Student: A helix methionine sits among tyrosines and aspartates at this site on the Rap1a immunity protein domain-containing protein from Sinorhizobium.

The target is: MKVANLAMVLMTAASDSQASNGNEINRWCENDPAIAVAYVDGIMDAYATVGPPIDYCPARDVTYGQVRDVVCKWVNDNPEERHRSGALLVPLALSKVWPCED

The starting nanobody is: EVQLVESGGGLVQAGGFLRLSCELRGSTTNSFKVAWFRQAPGKEREFVAGMYFKTYYDEFVKGRFTISRDNAKSTVYLQMSSLKPEDTAIYFCARGRRFGSLGLEENYDYWGRGTQVTVSS

The two are predicted to dock like this:
């Protein structure tokens, strides 16, 4: 039974995960840009499908590459915010750069 | 001010094709979010297709309809293929500025008057 207890501890440790935050986004932006792209794209897809309206009003010709660059730059420039969820930080960063004029 | 003008509707046989156009007139640089909705007689208006950077479709039209835009012409298109009688409706184009759910009518601030599509069996 001692071997089963060790396996349970390893399985428990392997399943311990939390929602990605600004620290993970910043690391991805610097070291693994393909993951940063996929993460930002996933957040944007969720907001486009089921998300509430956010104060993000880009011009029609803003490219997706610009959107991702803005997120990475903002997270890098704002280390005091990195503890927050990526799902909050992505729309926040975009709202700072492209606010709605209303 | 923005004005949306739909065209390209009509009567078509089941299995047929139509291309709807929506010209955005006026100050169109803020027309980031665009969509097509439809309303069948006696039913609520429902989302068909929309786009930001990517395209999004309702499940019942996915694979048959394609939304696209030509920013140089300030025009949004809906290419409709494999049309069915259940596609019969008035089709409206809409545009919004705020990022958010494409399926919610309140997220769009300008609407066209609509164009009729009738699919006969």
């Amino acid at each position: 039974m001692k071997v089963a207890n060790l396996a349970m501890v390893l399985m428990t440790a392997a399943s311990d995960s939390q929602a990605s935050n600004g620290n993970e986004i910043n690391r991805w932006c610097e070291n693994d840009p393909a993951i940063a792209v996929a993460y930002v794209d996933g957040i944007m897809d969720a907001y486009a499908t089921v998300g509430p309206p956010i104060d993000y009003c880009p011009a029609r010709d803003v490219t997706y590459g610009q959107v991702r660059d803005v997120v990475c730059k903002w997270v890098n420039d704002n280390p005091e915010e990195r503890h927050r969820s990526g799902a909050l930080l992505v729309p926040l960063a975009l709202s700072k750069v492209w606010p709605c004029e209303d | 001010e923005v004005q949306l003008v739909e065209s390209g509707g009509g009567l078509v046989q089941a299995g047929g094709f139509l291309r709807l156009s929506c010209e955005l007139r006026g100050s169109t640089t803020n027309s980031f979010k665009v969509a097509w909705f439809r309303q069948a007689p006696g039913k609520e208006r429902e989302f068909v297709a929309g786009m930001y950077f990517k395209t999004y479709y309702d499940e019942f039209v996915k694979g048959r309809f394609t939304i696209s835009r030509d920013n140089a012409k300030s025009t949004v298109y809906l290419q409709m293929s494999s049309l069915k009688p259940e596609d019969t409706a008035i089709y409206f184009c809409a545009r919004g500025r705020r990022f958010g759910s494409l399926g919610l009518e309140e997220n769009y601030d300008y609407w066209g008057r609509g164009t009729q599509v009738t699919v006969s069996s």

Tutor: Numbering runs sequentially along each chain. All structures and binding effects here are computed, and only experiments could confirm them.

Student: What do T29V, K54R, R97S and E105A do to the nanobody?

Tutor: The predicted effect is strongly negative, with no reliable pose. Originally, T29 in CDR1 hydrogen-bonds backbone to backbone with target R60, K54 in CDR2 pairs with target D45, and R97 in CDR3 rests on target C57. E105 has no lasting contact. No single mutation can be blamed.

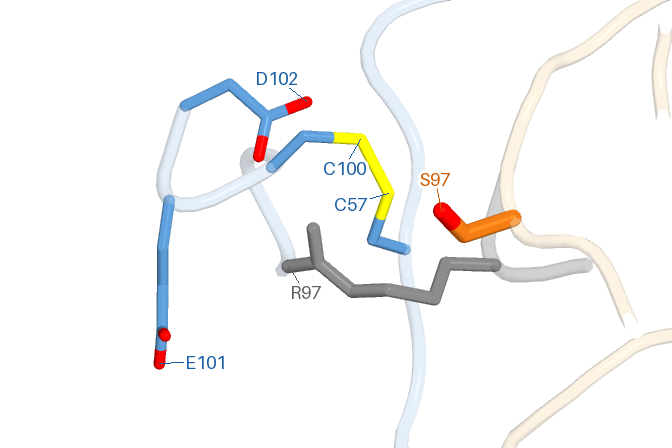
R97S is overlaid on the earlier pose near target C57 and E101, with the old side chain gray, the new orange and target residues blue. The close-ups each come from a single predicted structure, whose polar contacts are dashed; the discussion ignores those that don't recur across predictions.

Student: And S31Q, K54S, R97H and S101L?

Tutor: A large negative effect is predicted, and placement becomes uncertain. S31 in CDR1 only grazes the target, but serine at 54 cannot keep the salt bridge. Leucine may also crowd the spot where CDR3's S101 hydrogen-bonds to target Y47, T49 and G51.

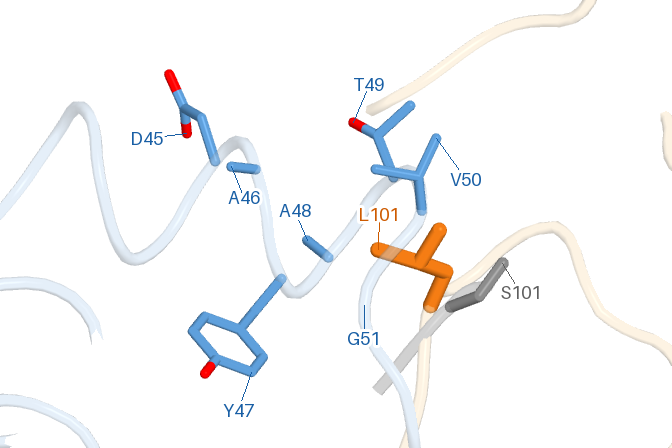
S101L is overlaid on the earlier pose beside target Y47, T49 and G51.

Student: What about S31Y, R97T, R98M and L102E?

Tutor: Their predicted effect is sharply negative, without a dependable pose. In CDR3, R98 forms salt bridges with target D55 and D102, which neutral methionine cannot do. L102E also adds negative charge near an acidic site.

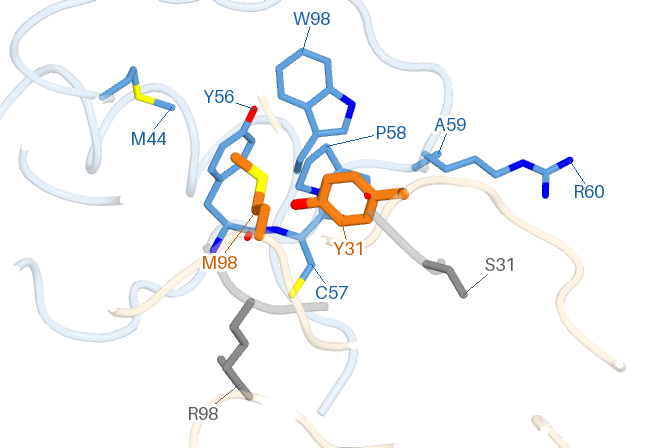
R98M and S31Y are overlaid on the earlier pose near target C57, P58 and R60.

Student: Suppose only T29V and R97S change?

Tutor: The predicted effect is still strongly negative, so this pair suffices to unsettle the pose. Valine retains the backbone groups that bind target R60, whereas serine probably cannot reach target C57. That makes R97S the likelier cause, though it isn't isolated.

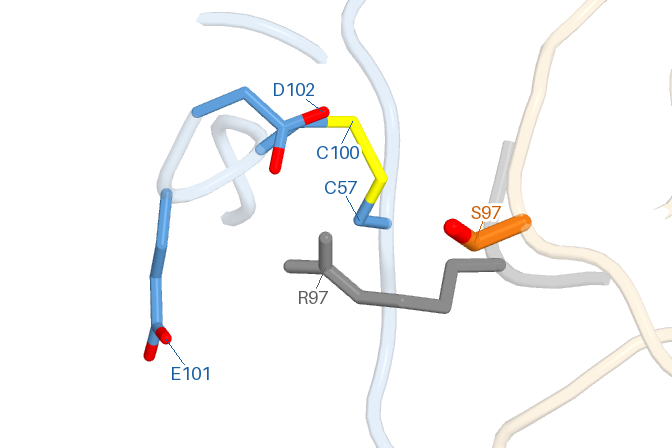
R97S is overlaid on the earlier pose near target C57 and C100.

Student: How does the mutant with F53W and N107S fare?

Tutor: Its predicted effect is negative. In CDR2, the larger tryptophan keeps target Y64 and V67, leaves T63, and reaches M44, P58 and the V62 backbone. However, nanobody T28, T29 and F32 lose their contacts with target R60, perhaps outweighing those gains. CDR3 position 107 loses a faint contact with target P53.

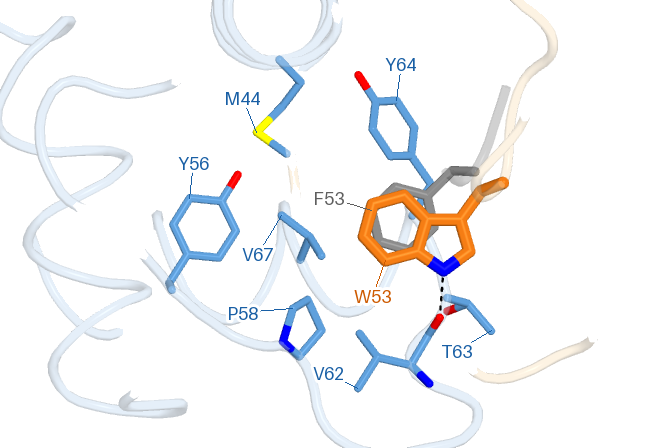
F53W is shown with target M44, P58, Y64 and V67.

Student: What happens with D58A and S101G?

Tutor: The predicted effect is positive, and this becomes the working design. G101 keeps backbone hydrogen bonds to target Y47 and G51, gaining A48 and giving up T49. Glycine plausibly lets the loop nestle against the helix end. Nanobody K54 gains packing on target Y64, while T28 and F32 lose contacts. CDR2 position 58 makes no lasting contact either way, though removing its charge could help.

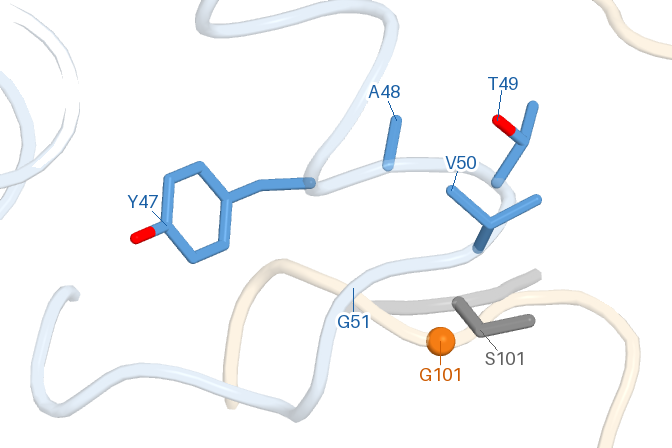
S101G is shown beside target Y47, A48 and G51.

Student: From there, what do N30S and F99I do?

Tutor: They have a large negative predicted effect and leave no trustworthy pose. N30 in CDR1 lies against target R60. F99 in CDR3 nestles among target M44, Y47, A48, I54 and Y56, hydrogen-bonding backbone to backbone with the last two. Smaller, branched isoleucine may fill that space poorly.

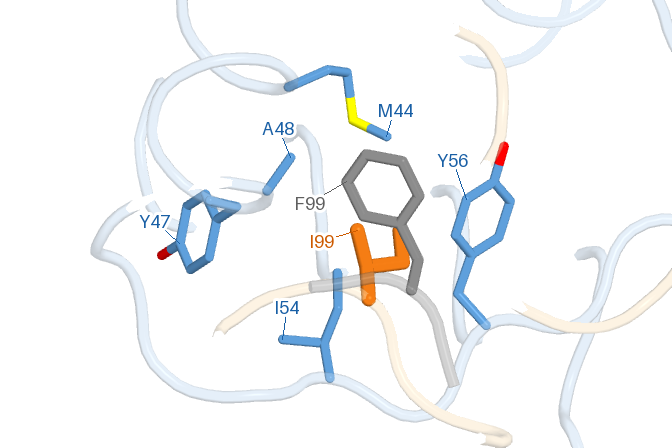
F99I is shown among target M44, Y47, A48, I54 and Y56.

Student: And Y52R, R97H, R98N and F99L?

Tutor: Strongly negative is the prediction, with placement unresolved. Y52 in CDR2 packs against target P58, while R97 now only skims the target. The mutant gives up the rings at 52 and 99 and the charge at 98, so several losses could contribute.

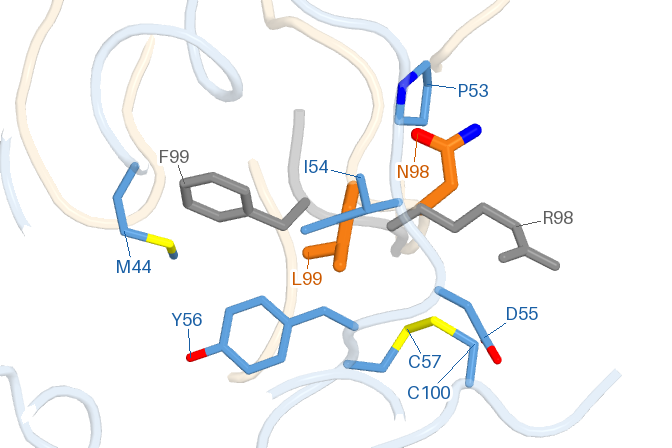
F99L and R98N are overlaid on the earlier pose near target M44, D55 and Y56.

Student: What about F53W with G100V?

Tutor: The predicted effect is heavily negative, and no pose is convincing. G100 in CDR3 lies close to target Y47, A48 and G51 through P53, where valine may not fit. W53 retained a pose earlier, which casts suspicion on G100V, although the background differs.

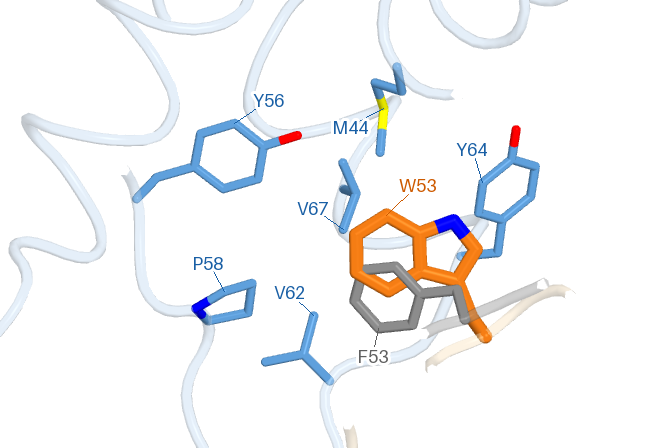
F53W is shown near target Y56, Y64 and V67.

Student: What comes of T29S, N30S, T55A and R97K?

Tutor: A positive effect is predicted, so these carry forward into the working design. Where R97 only brushed the target, K97 packs against C57 and hydrogen-bonds to the E101 backbone. Lysine's flexible, positive chain seems suited to this acidic stretch. S29 restores the backbone bond to target R60, S30 touches it more lightly than N30, and CDR2 position 55 still has no stable contact. The credit belongs to the set.

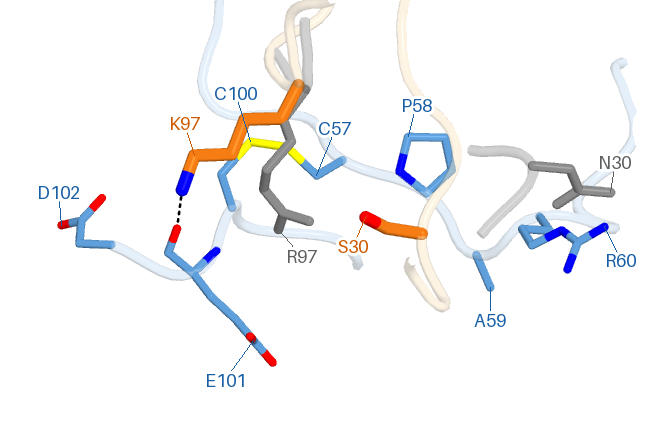
R97K and N30S are shown with target C57, R60 and E101.

Student: How about S30I and Y56H?

Tutor: Here the predicted effect is strongly negative, without a reliable pose. Nanobody Y56 in CDR2 hydrogen-bonds to target D45 and lies against A48 and T49. Shorter histidine may not manage both jobs, and isoleucine adds bulk where S30 skims the target loop.

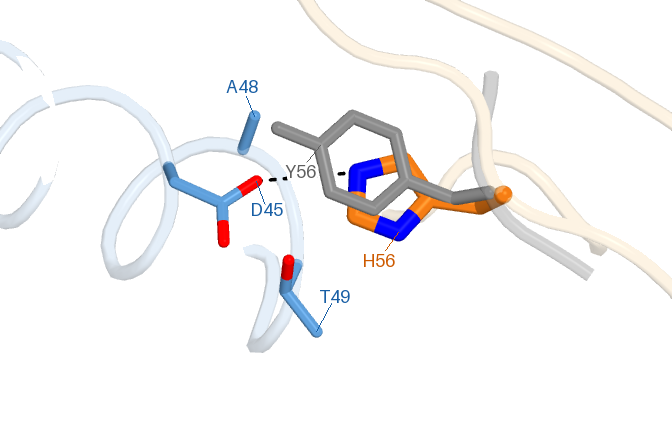
Y56H is shown beside target D45, A48 and T49.

Student: And R98A with F99I?

Tutor: That pair has a large negative predicted effect, leaving the pose uncertain. Alanine can neither pair with target D55 and D102 nor readily span P53 and C100 as arginine does, and the neighboring aromatic ring goes too.

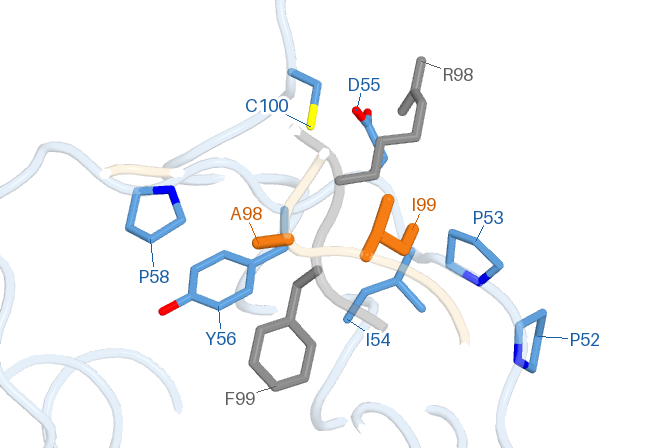
F99I and R98A are overlaid on the earlier pose near target I54, D55 and Y56.

Student: What do G101S and L102N do?

Tutor: The prediction is sharply negative, with no settled placement. L102 in CDR3 both packs against target A48 and bonds to its backbone, and polar asparagine seems a poor partner for that methyl group. Serine at 101 allowed a pose in the starting design, so its return may not explain everything.

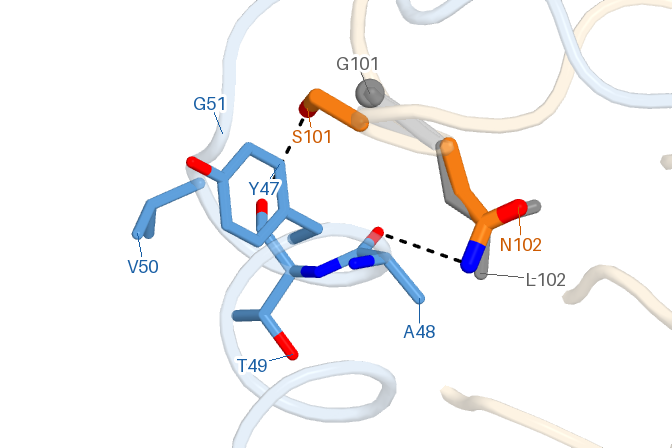
G101S and L102N are shown near target Y47, A48 and G51.

Student: What about F53Q and G103S?

Tutor: Their predicted effect is strongly negative, and the pose is unreliable. Glutamine removes the ring lying against target Y64. G103 in CDR3 only grazes target T49, so any cost there might come from loop shape.

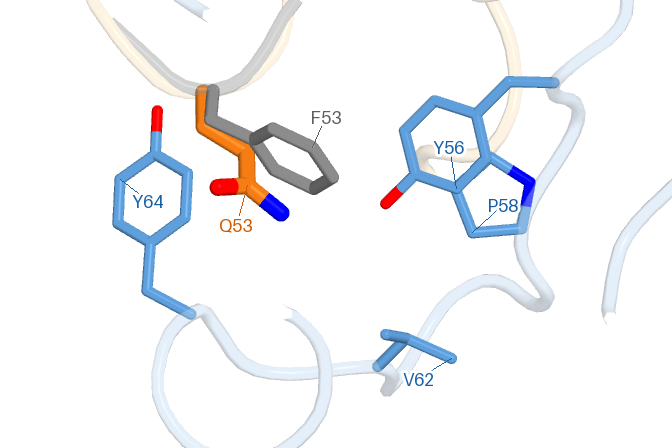
F53Q is overlaid on the earlier pose near target P58 and Y64.

Student: And F99W with G100S?

Tutor: A large negative effect is predicted. W99 packs against the same residues as F99 but loses the backbone bonds to target I54 and Y56. S100 bonds to the backbone of target P52 and I54, while nanobody G101 loses its bond to target G51 and K97 its packing on C57. The added bulk may displace the loop.

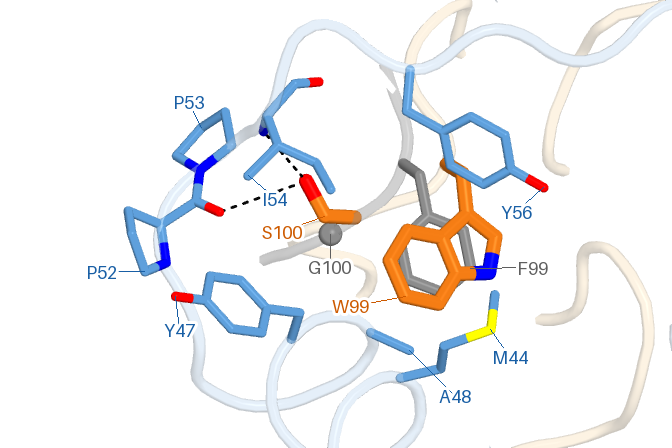
F99W and G100S are shown among target M44, P52, I54 and Y56.

Student: How do S30G and F99I fare?

Tutor: The predicted effect is negative, and large. I99 keeps packing on target M44 and Y56 but loses Y47, A48 and I54, along with the backbone bond to Y56, suggesting an underfilled space. G30 only grazes target P58. A new salt bridge from nanobody K54 to target D41 evidently doesn't compensate.

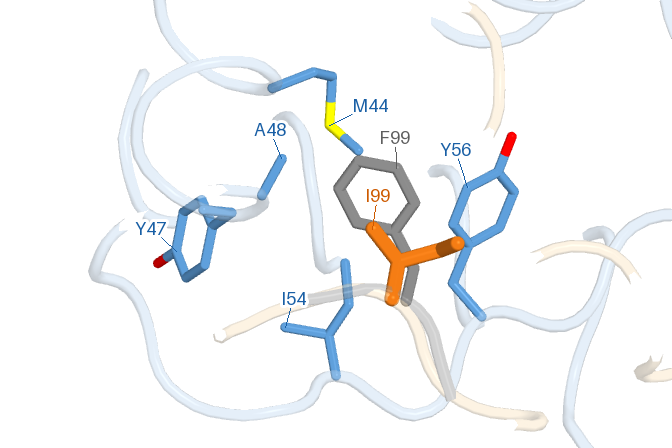
F99I is shown with target M44, Y47, A48, I54 and Y56.

Student: What about F99W with G100R?

Tutor: Their predicted effect is heavily negative, with no credible pose. Both mutations enlarge the part of CDR3 lying against target Y47 and A48, so crowding may outweigh any attraction between arginine and this acidic surface.

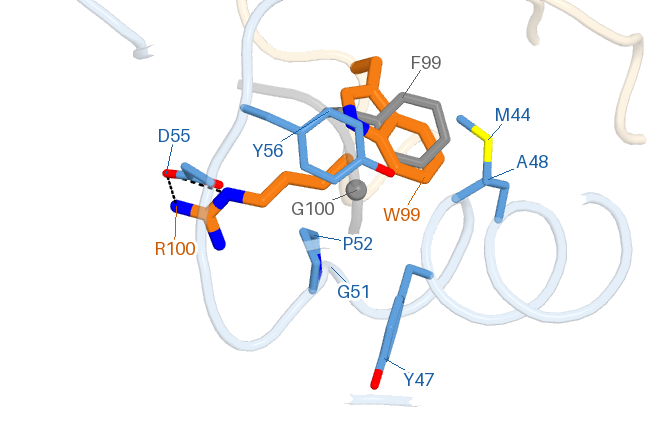
F99W and G100R are shown near target Y47, G51 and D55.

Student: And F53N with K97L?

Tutor: A strongly negative effect is predicted, and placement is unclear. Asparagine lacks a ring to lay against target Y64, while leucine's side chain cannot hydrogen-bond to the target E101 backbone. Either loss could matter.

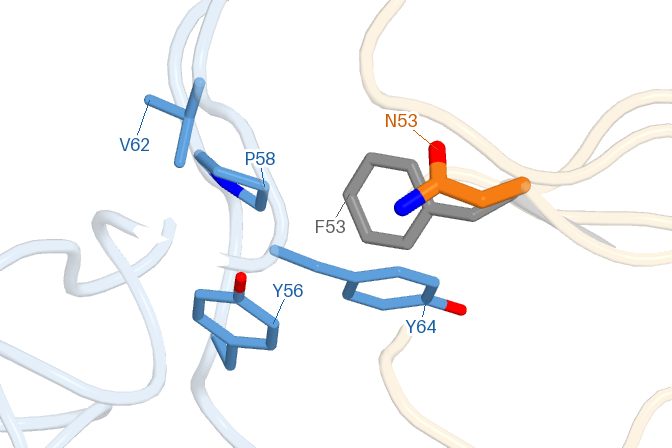
F53N is overlaid on the earlier pose near target V62 and Y64.

Student: Which design is best overall?

Tutor: The one carrying T29S, N30S, T55A, D58A, R97K and S101G. Its predicted effect relative to the start is strongly positive, and its modelled interface is moderately confident.

Its sequence is: EVQLVESGGGLVQAGGFLRLSCELRGSTSSSFKVAWFRQAPGKEREFVAGMYFKAYYAEFVKGRFTISRDNAKSTVYLQMSSLKPEDTAIYFCARGKRFGGLGLEENYDYWGRGTQVTVSS

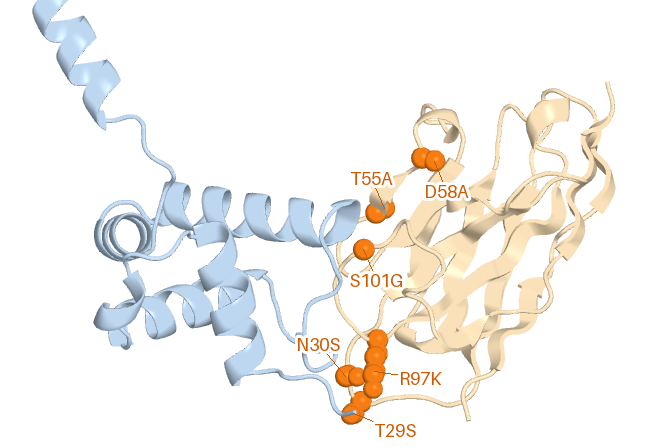
The final complex shows the target in pale blue, the binder in pale orange and the changed side chains as orange spheres.

Student: So what does this target want from a binder?

Tutor: The predictions favor a closely fitting CDR3: phenylalanine at 99 among target M44, Y47, A48, I54 and Y56, glycines at 100 and 101, and leucine at 102 against target A48. They favor long, positive side chains for the acidic surface, with K97 near target E101, R98 at D55 and D102, and K54 at D45. Nanobody Y52, F53 and Y56 supply rings against target P58, Y64 and A48 respectively, while CDR1 hydrogen-bonds to the backbone from target P58 to R60.

They disfavor resizing the side chain at 99, adding bulk at 100 or 101, and removing those charges or rings. Because the mutations come in groups, each individual preference remains an inference.